User: The target is a Nudix hydrolase domain-containing protein, with this sequence: MWNEVGFSGTKIALMCETALVAYLRDEKEGIPFPGLWDLPGGGREADENPVDCVIREVEEEFGLRLSAERISGLTRYVSQTPGGLDTYFCRADVSAEEIQQIRFGSEGQRWSLMPIEMFISHKRAIPHLQHRLKALLAVS

The starting design is a 66-residue minibinder: MITGKEMIKFLKALLLGGRNEEPFLWLRKSFKDPKVRALMTEEQLAEVKKLLDEVEKKYFPGLPPD

In silico complex, binder last:
């Protein structure tokens, strides 16, 4: 119960068949994972739960409005930083039409629909997201 | 390792509306990998080659030859 008091953010695999939505982080010094491929999602705001958090982030970053029932595979991960809050990882299936409607925000260099195998094997993708994606796919 | 079926699905999606250069280049490189090709049928090899050419022609006509 106390572990459920807070969380720092939610990331999501937005999947279309055997591909997913990824984006390339800025090359700025001082930010985590500069220049690495990342997945949609971000930090918790206000008192939102993990699902509401990721729905908000996806709309802000990619212009897609998802309903909560489309979110599946929600999994909690212990923070990699001592004293840090846990994070959540989840999945949603999106249509090719929804992919065509993406409007990328200003955070990051660019986005791409990417073969899932490309993301998992990419030398410039965030490693813990590669592991979490593999774990999600193994139980689905 | 990406399968021939997965390559075909993604390339067809790119034909319908994709302009994702890096994934296209990754697929072109993957198609040259002997380990990937060894798992593909003659029909899949022919179809992937055709789709790679079509996507390149439609969306990336300025790329240097591979």
């Amino acid at each position: 119960m106390w572990n459920e008091v807070g969380f720092s953010g939610t990331k999501i695999a937005l999947m279309c068949e055997t591909a997913l939505v990824a984006y390339l982080r800025d090359e700025k010094e001082g930010i985590p994972f500069p220049g690495l491929w990342d997945l949609p999602g971000g930090g918790r705001e206000a008192d939102e739960n993990p699902v509401d958090c990721v729905i908000r982030e996806v709309e802000e970053e990619f212009g897609l409005r998802l309903s909560a029932e489309r979110i599946s595979g929600l999994t909690r991960y212990v923070s990699q930083t001592p004293g840090g809050l846990d994070t959540y990882f989840c999945r949603a299936d999106v249509s090719a039409e929804e992919i065509q409607q993406i409007r990328f925000g200003s955070e990051g260099q660019r986005w791409s629909l990417m073969p899932i195998e490309m993301f998992i094997s990419h030398k410039r993708a965030i490693p813990h997201l590669q592991h979490r994606l593999k774990a999600l796919l193994a139980v689905s | 390792m990406i399968t021939g079926k997965e390559m075909i699905k993604f390339l067809k999606a790119l034909l319908l509306g994709g302009r994702n250069e890096e994934p296209f280049l990754w697929l072109r490189k993957s198609f040259k990998d002997p380990k990937v090709r060894a798992l593909m049928t003659e029909e899949q090899l022919a179809e992937v080659k055709k789709l790679l050419d079509e996507v390149e022609k439609k969306y990336f006509p300025g790329l240097p030859p591979d």

Where does it sit?

Expert: It lies against the target's strand residues A19 and S112 to P115, the loop residues E17 and T18, and a helical stretch around E117 and M118. The binder meets them with its N-terminus, its first two helices and the loop between those helices. Every structure and outcome here is a computed prediction, untested by experiment. Each variant is made from, and compared with, the best design so far, called the working design.

User: What does M1->G do in the binder?

Expert: It is expected to make no real difference. M1 hydrogen-bonds to the target's E117 through the backbone, while glycine only grazes that residue. This suggests that the methionine side chain contributes little. The working design keeps M1.

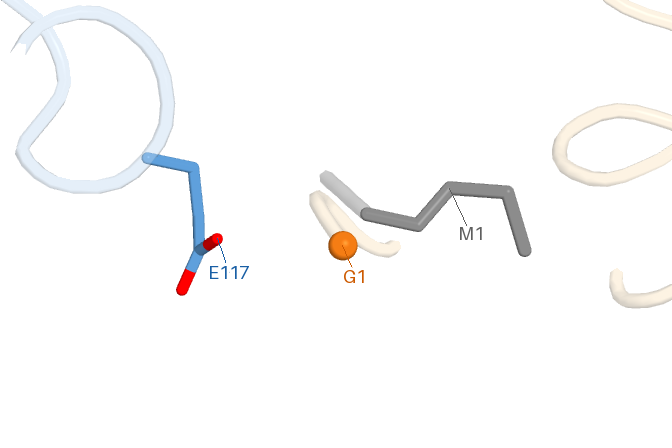
The binder's M1->G beside target E117, with the old side chain in gray, the new one in orange and the target's residues in blue. Only one of the repeated predictions is pictured each time, with dashes for its possible hydrogen bonds; the description keeps to bonds found in a majority of the models.

User: And W26->S?

Expert: That change is expected to hurt badly. W26, on the second helix, rests against the target's P115, E117 and M118, and with serine the binder cannot be placed reliably. A small polar side chain probably cannot replace the broad nonpolar surface of the indole ring. W26 stays.

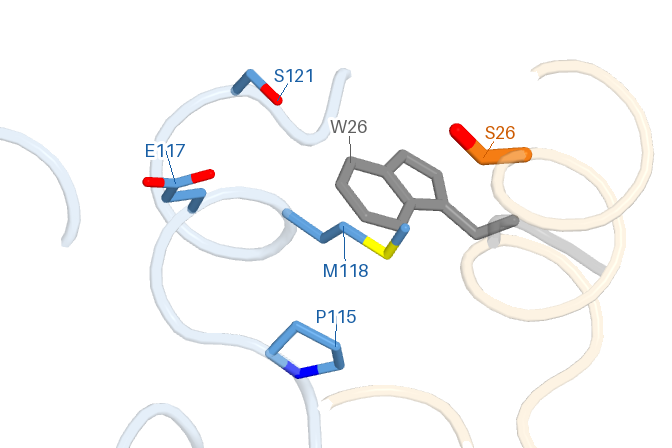
W26->S with the target's P115, E117, M118 and S121.

User: How does N20->F fare?

Expert: It is expected to help a great deal. From the loop between the helices, asparagine touches the target's S112, whereas phenylalanine spans W111, S112 and L113. The flat ring plausibly covers more of this strand and shields its nonpolar parts from water. The binder's E22 also trades its contact with target M118 and its hydrogen bond to H122 for a salt bridge with R110, which may contribute. F20 joins the working design.

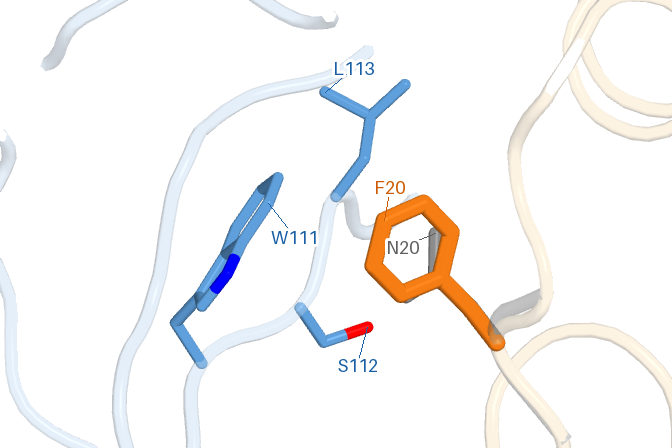
N20->F with the target's W111, S112 and L113.

User: What about P23->L?

Expert: Leucine here is expected to hurt severely. P23, early in the second helix, sits against the target's P115 and M118, and the variant has no dependable binding position. Proline is compact and suits the first turn of a helix, so leucine may disturb either the fit or the local backbone. P23 is retained.

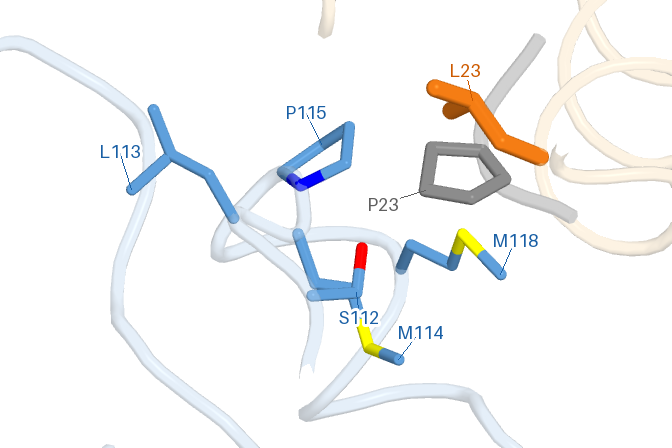
P23->L with target residues S112 to P115 and M118.

User: What happens with F10->R?

Expert: This is expected to hurt greatly. F10 reaches from the first helix to the target's A19, L113, M114 and P115. With arginine, no clear arrangement of the complex emerges. A charged group is probably costly to bury against such a nonpolar patch, and the working design keeps F10.

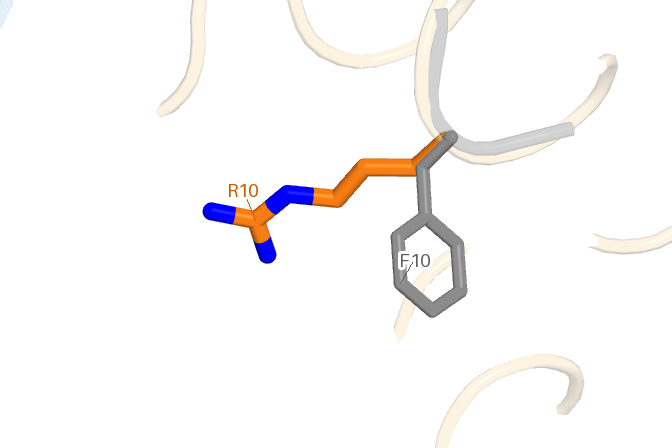
F10->R, with the old binder overlaid on the new pose and no target residue near enough to draw.

User: And F10->L?

Expert: It too is expected to hurt a lot. Leucine still meets the target's A19 and P115 but loses L113 and M114, while the backbone hydrogen bond to target E117 passes from the binder's M1 to I2. Being hydrophobic seems insufficient without the ring's reach, so F10 remains.

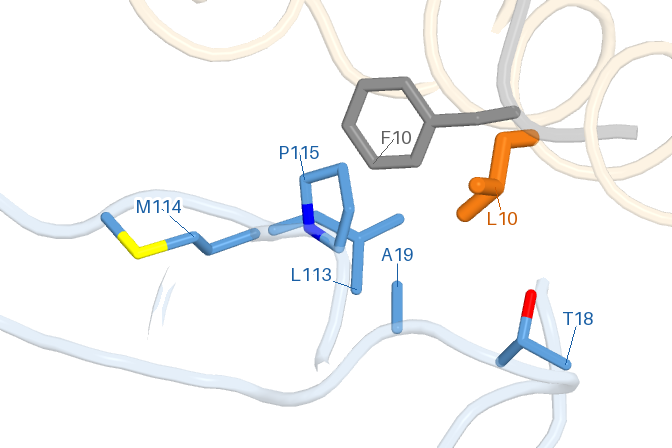
F10->L with the target's T18, A19, L113, M114 and P115.

User: How about F10->I?

Expert: Isoleucine is expected to hurt, though less severely. It touches the target's T18, A19 and P115, again missing L113 and M114. Elsewhere, binder L14 reaches target L113 and binder L16 reaches target A96, perhaps compensating in part. The binder's K9 goes from a salt bridge to simple contact with target E17, and its P23 leaves target M118. The change is not kept.

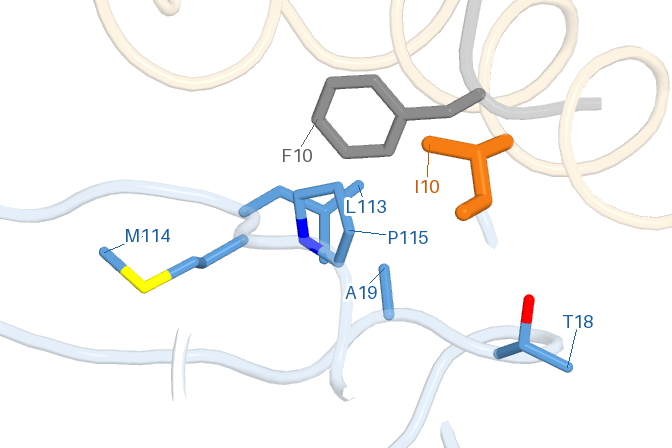
F10->I beside target T18, A19, L113, M114 and P115.

User: What does P23->F do?

Expert: It is expected to hurt heavily. Where proline fits against the target's P115 and M118, phenylalanine leaves the binder's placement uncertain. As with leucine, extra bulk or the loss of proline's backbone constraint could be responsible. P23 stays.

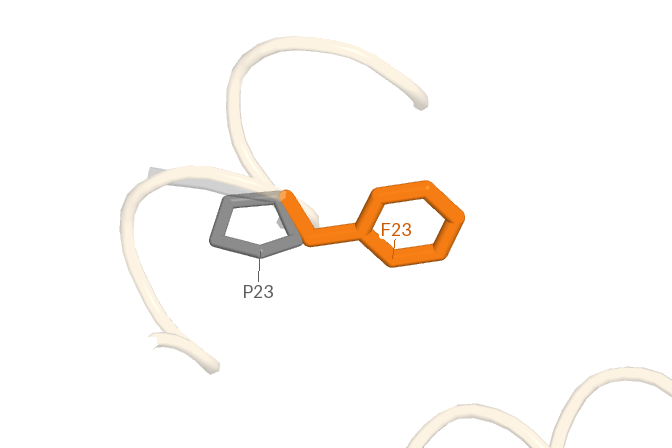
P23->F, with the old binder superimposed on the new pose and no target residue close enough to show.

User: And A13->L?

Expert: This one is expected to help. Alanine, on the first helix, has no consistent contact with the target, while leucine reaches its C16, A96 and L113. The longer side chain probably fills a hydrophobic space that a methyl group leaves open. The binder's L27 also settles against target P115. The working design now carries L13 and F20.

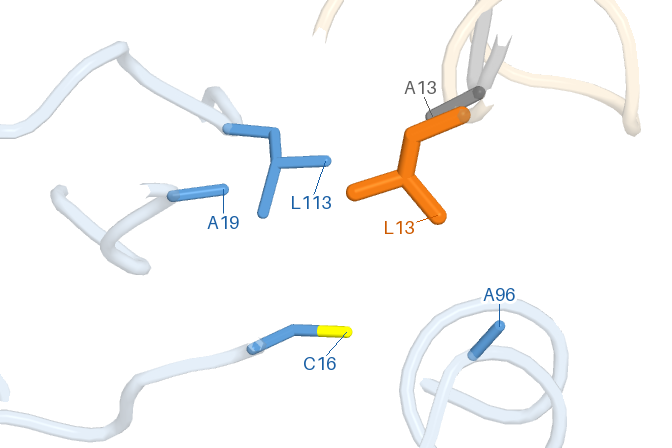
A13->L with the target's C16, A19, A96 and L113.

User: What about L13->D?

Expert: Aspartate is expected to hurt. The contacts with target C16, A96 and L113 disappear, as does the one between binder L27 and target P115. Like alanine, aspartate makes no lasting contact, which fits a site that prefers a larger nonpolar group. L13 is kept.

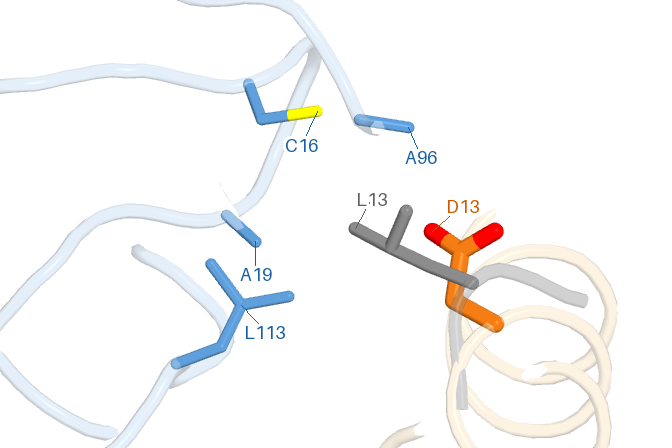
L13->D beside target C16, A19, A96 and L113.

User: How does F20->V compare?

Expert: It is expected to hurt. Valine keeps the contact with target S112 but gives up W111 and L113. Although nonpolar, it appears too short to lie along the strand as phenylalanine does. F20 remains.

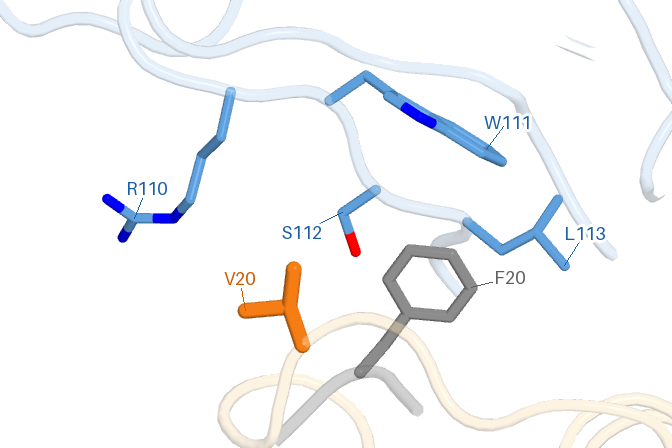
F20->V with the target's R110, W111, S112 and L113.

User: And K9->L?

Expert: That is expected to neither help nor hurt. In the current working design, K9 on the first helix only brushes the target's E17. Leucine likewise skims E17 and T18, and binder I2 loses its contact with target P115. Position 9 seems peripheral, and it stays lysine.

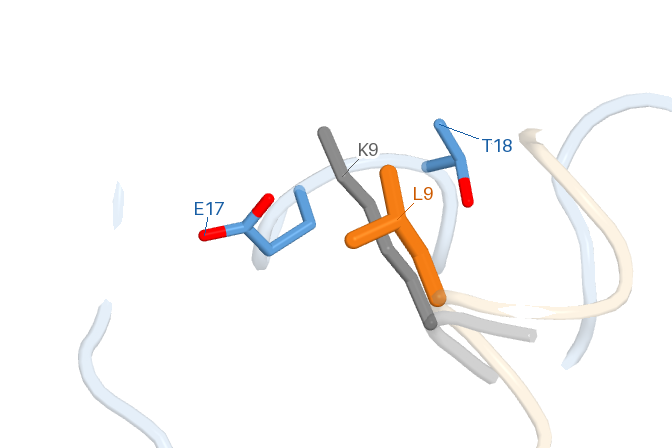
K9->L with the target's E17 and T18.

User: What happens with W26->T?

Expert: Threonine is expected to hurt sharply. It keeps target M118 but loses P115 and E117. Other binder residues shift too: I2 leaves target E117, L13 leaves A96, L27 moves from P115 to M118, and E22 picks up W37. Together with the serine variant, this suggests that the large ring both covers the surface and helps seat the binder. W26 is retained.

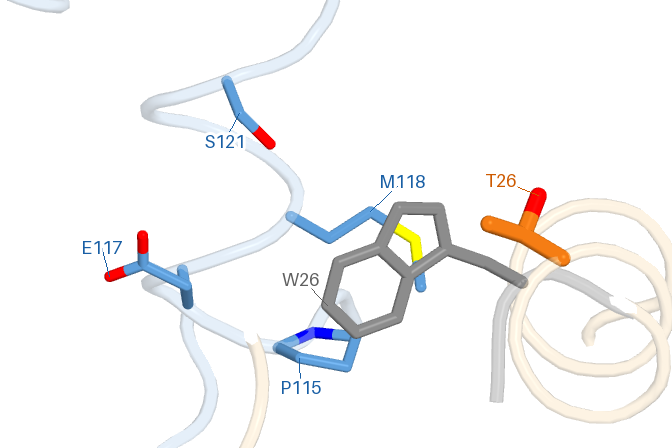
W26->T beside target P115, E117, M118 and S121.

User: What does F10->R do now that L13 is present?

Expert: It is again expected to hurt badly. Phenylalanine's fit against target A19, L113, M114 and P115 gives way to a complex with no reliable geometry. The neighboring leucine apparently cannot offset exchanging that ring for a charge. F10 stays.

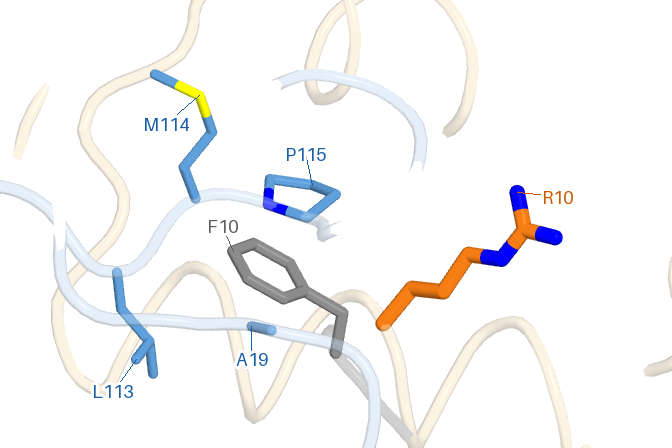
F10->R with the target's A19, L113, M114 and P115.

User: How about I2->Y?

Expert: This change is expected to hurt a great deal. I2, in the N-terminal loop, lies against the target's P115 and E117. Tyrosine keeps P115, leaves E117, and both touches and hydrogen-bonds to T18, while binder L27 loses target P115. The bulkier ring may unsettle the local fit, but the contacts do not explain so large a loss. The working design keeps I2.

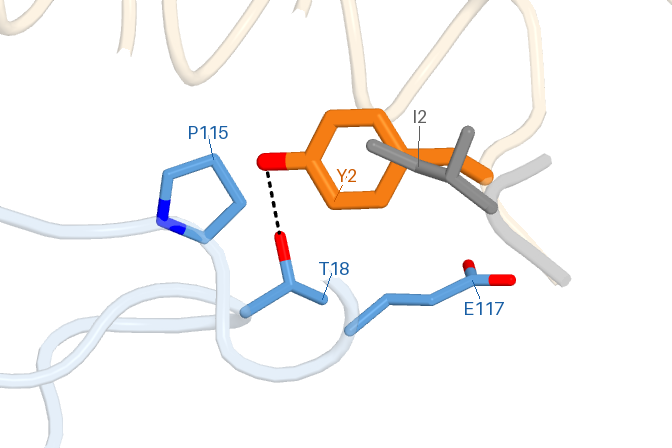
I2->Y with the target's T18, P115 and E117.

User: And P23->D?

Expert: It is expected to hurt severely. In this working design, proline only lightly touches the target's S112, L113, P115 and M118, yet with aspartate the binder finds no convincing position. Aliphatic, aromatic and small charged replacements all fare poorly, so bulk alone is an unlikely explanation. Proline's particular shape or its hold on the backbone may be what matters, and it stays.

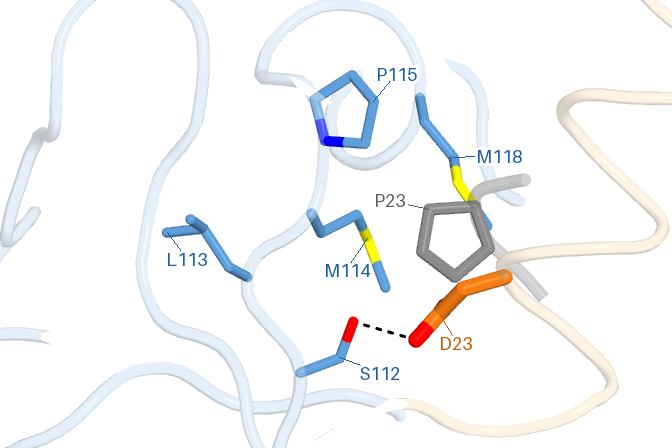
P23->D with target residues S112 to P115 and M118.

User: What does F20->D do?

Expert: Aspartate here is expected to hurt greatly. It forms a salt bridge with the target's R110 and still touches S112, but loses W111 and L113. The binder's I2 also comes away from target P115 and E117. A charge pair that must compete with water is probably a poor exchange for the ring's coverage. F20 is kept.

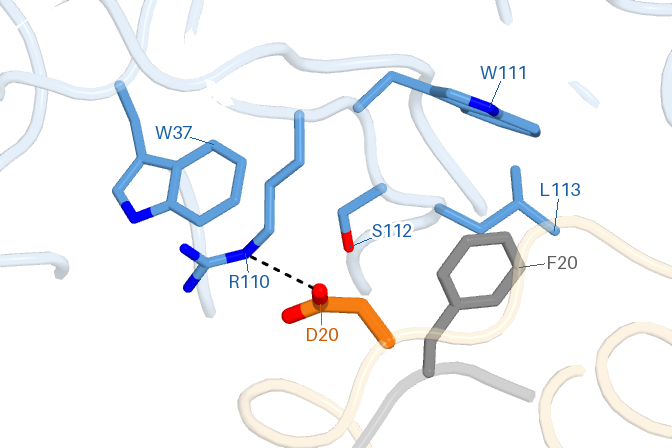
F20->D with the target's W37 and R110 to L113.

User: How does G17->V fare?

Expert: It is expected to help. Glycine, at the end of the first helix, hardly reaches the target's Q100, whereas valine nestles against A96, I99 and Q100 on a target helix. Its branched side chain likely buries nonpolar surface that glycine cannot cover. Binder K9 also gains contact with target T18, and binder E22 with target W37. V17 enters the working design.

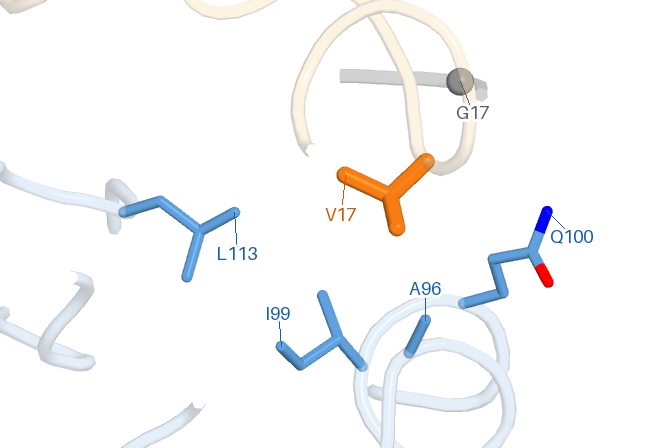
G17->V with the target's A96, I99, Q100 and L113.

User: And F10->L with V17 in place?

Expert: It is still expected to hurt a lot. Leucine holds target A19 and P115 but misses L113 and M114. Binder P23 gains target P115, while binder I2 loses P115 and E117 and binder E6 loses T18. The added contacts along the first helix do not seem to make the ring dispensable, so F10 remains.

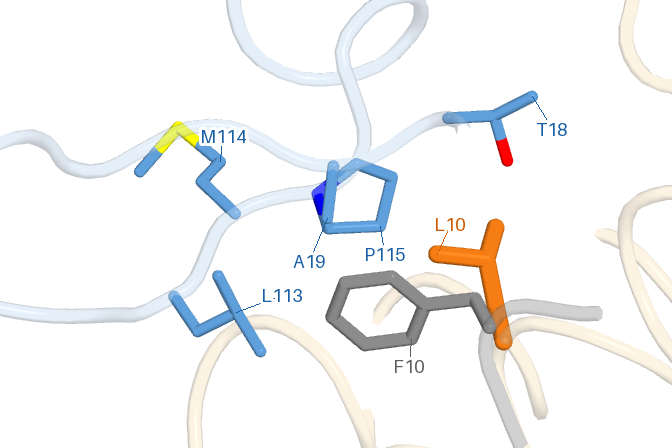
F10->L beside target T18, A19, L113, M114 and P115.

User: Which design comes out best overall?

Expert: The one carrying A13->L, G17->V and N20->F. Together these changes are expected to help greatly relative to the start, and the interface is predicted with confidence.

Its sequence is: MITGKEMIKFLKLLLLVGRFEEPFLWLRKSFKDPKVRALMTEEQLAEVKKLLDEVEKKYFPGLPPD

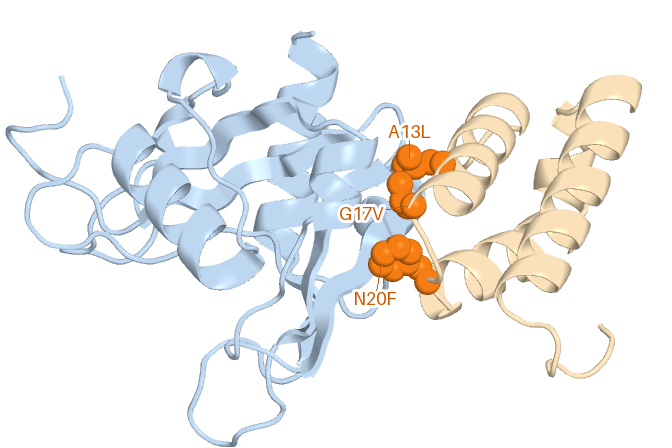
The whole final complex, with the target in pale blue, the binder in pale orange and the side chains that differ from the start as orange spheres.

User: So what does this target want from a binder?

Expert: The predictions favor broad nonpolar coverage of the target's W111 to P115 strand and its surroundings. Aromatic binder residues carry that interface: F10 against target A19 and L113 to P115, F20 along W111 to L113, and W26 over P115, E117 and M118. Aliphatic residues extend it, with the binder's L13 against target C16, A96 and L113, and its V17 against A96, I99 and Q100. Proline is favored at binder position 23 and isoleucine over tyrosine at position 2, while positions 1 and 9 tolerate the changes tried.

The predictions argue against shrinking the aromatic side chains, replacing P23, or putting a charge at binder positions 10, 13 or 20. They also give no reason to trade a good nonpolar fit for a new hydrogen bond or salt bridge.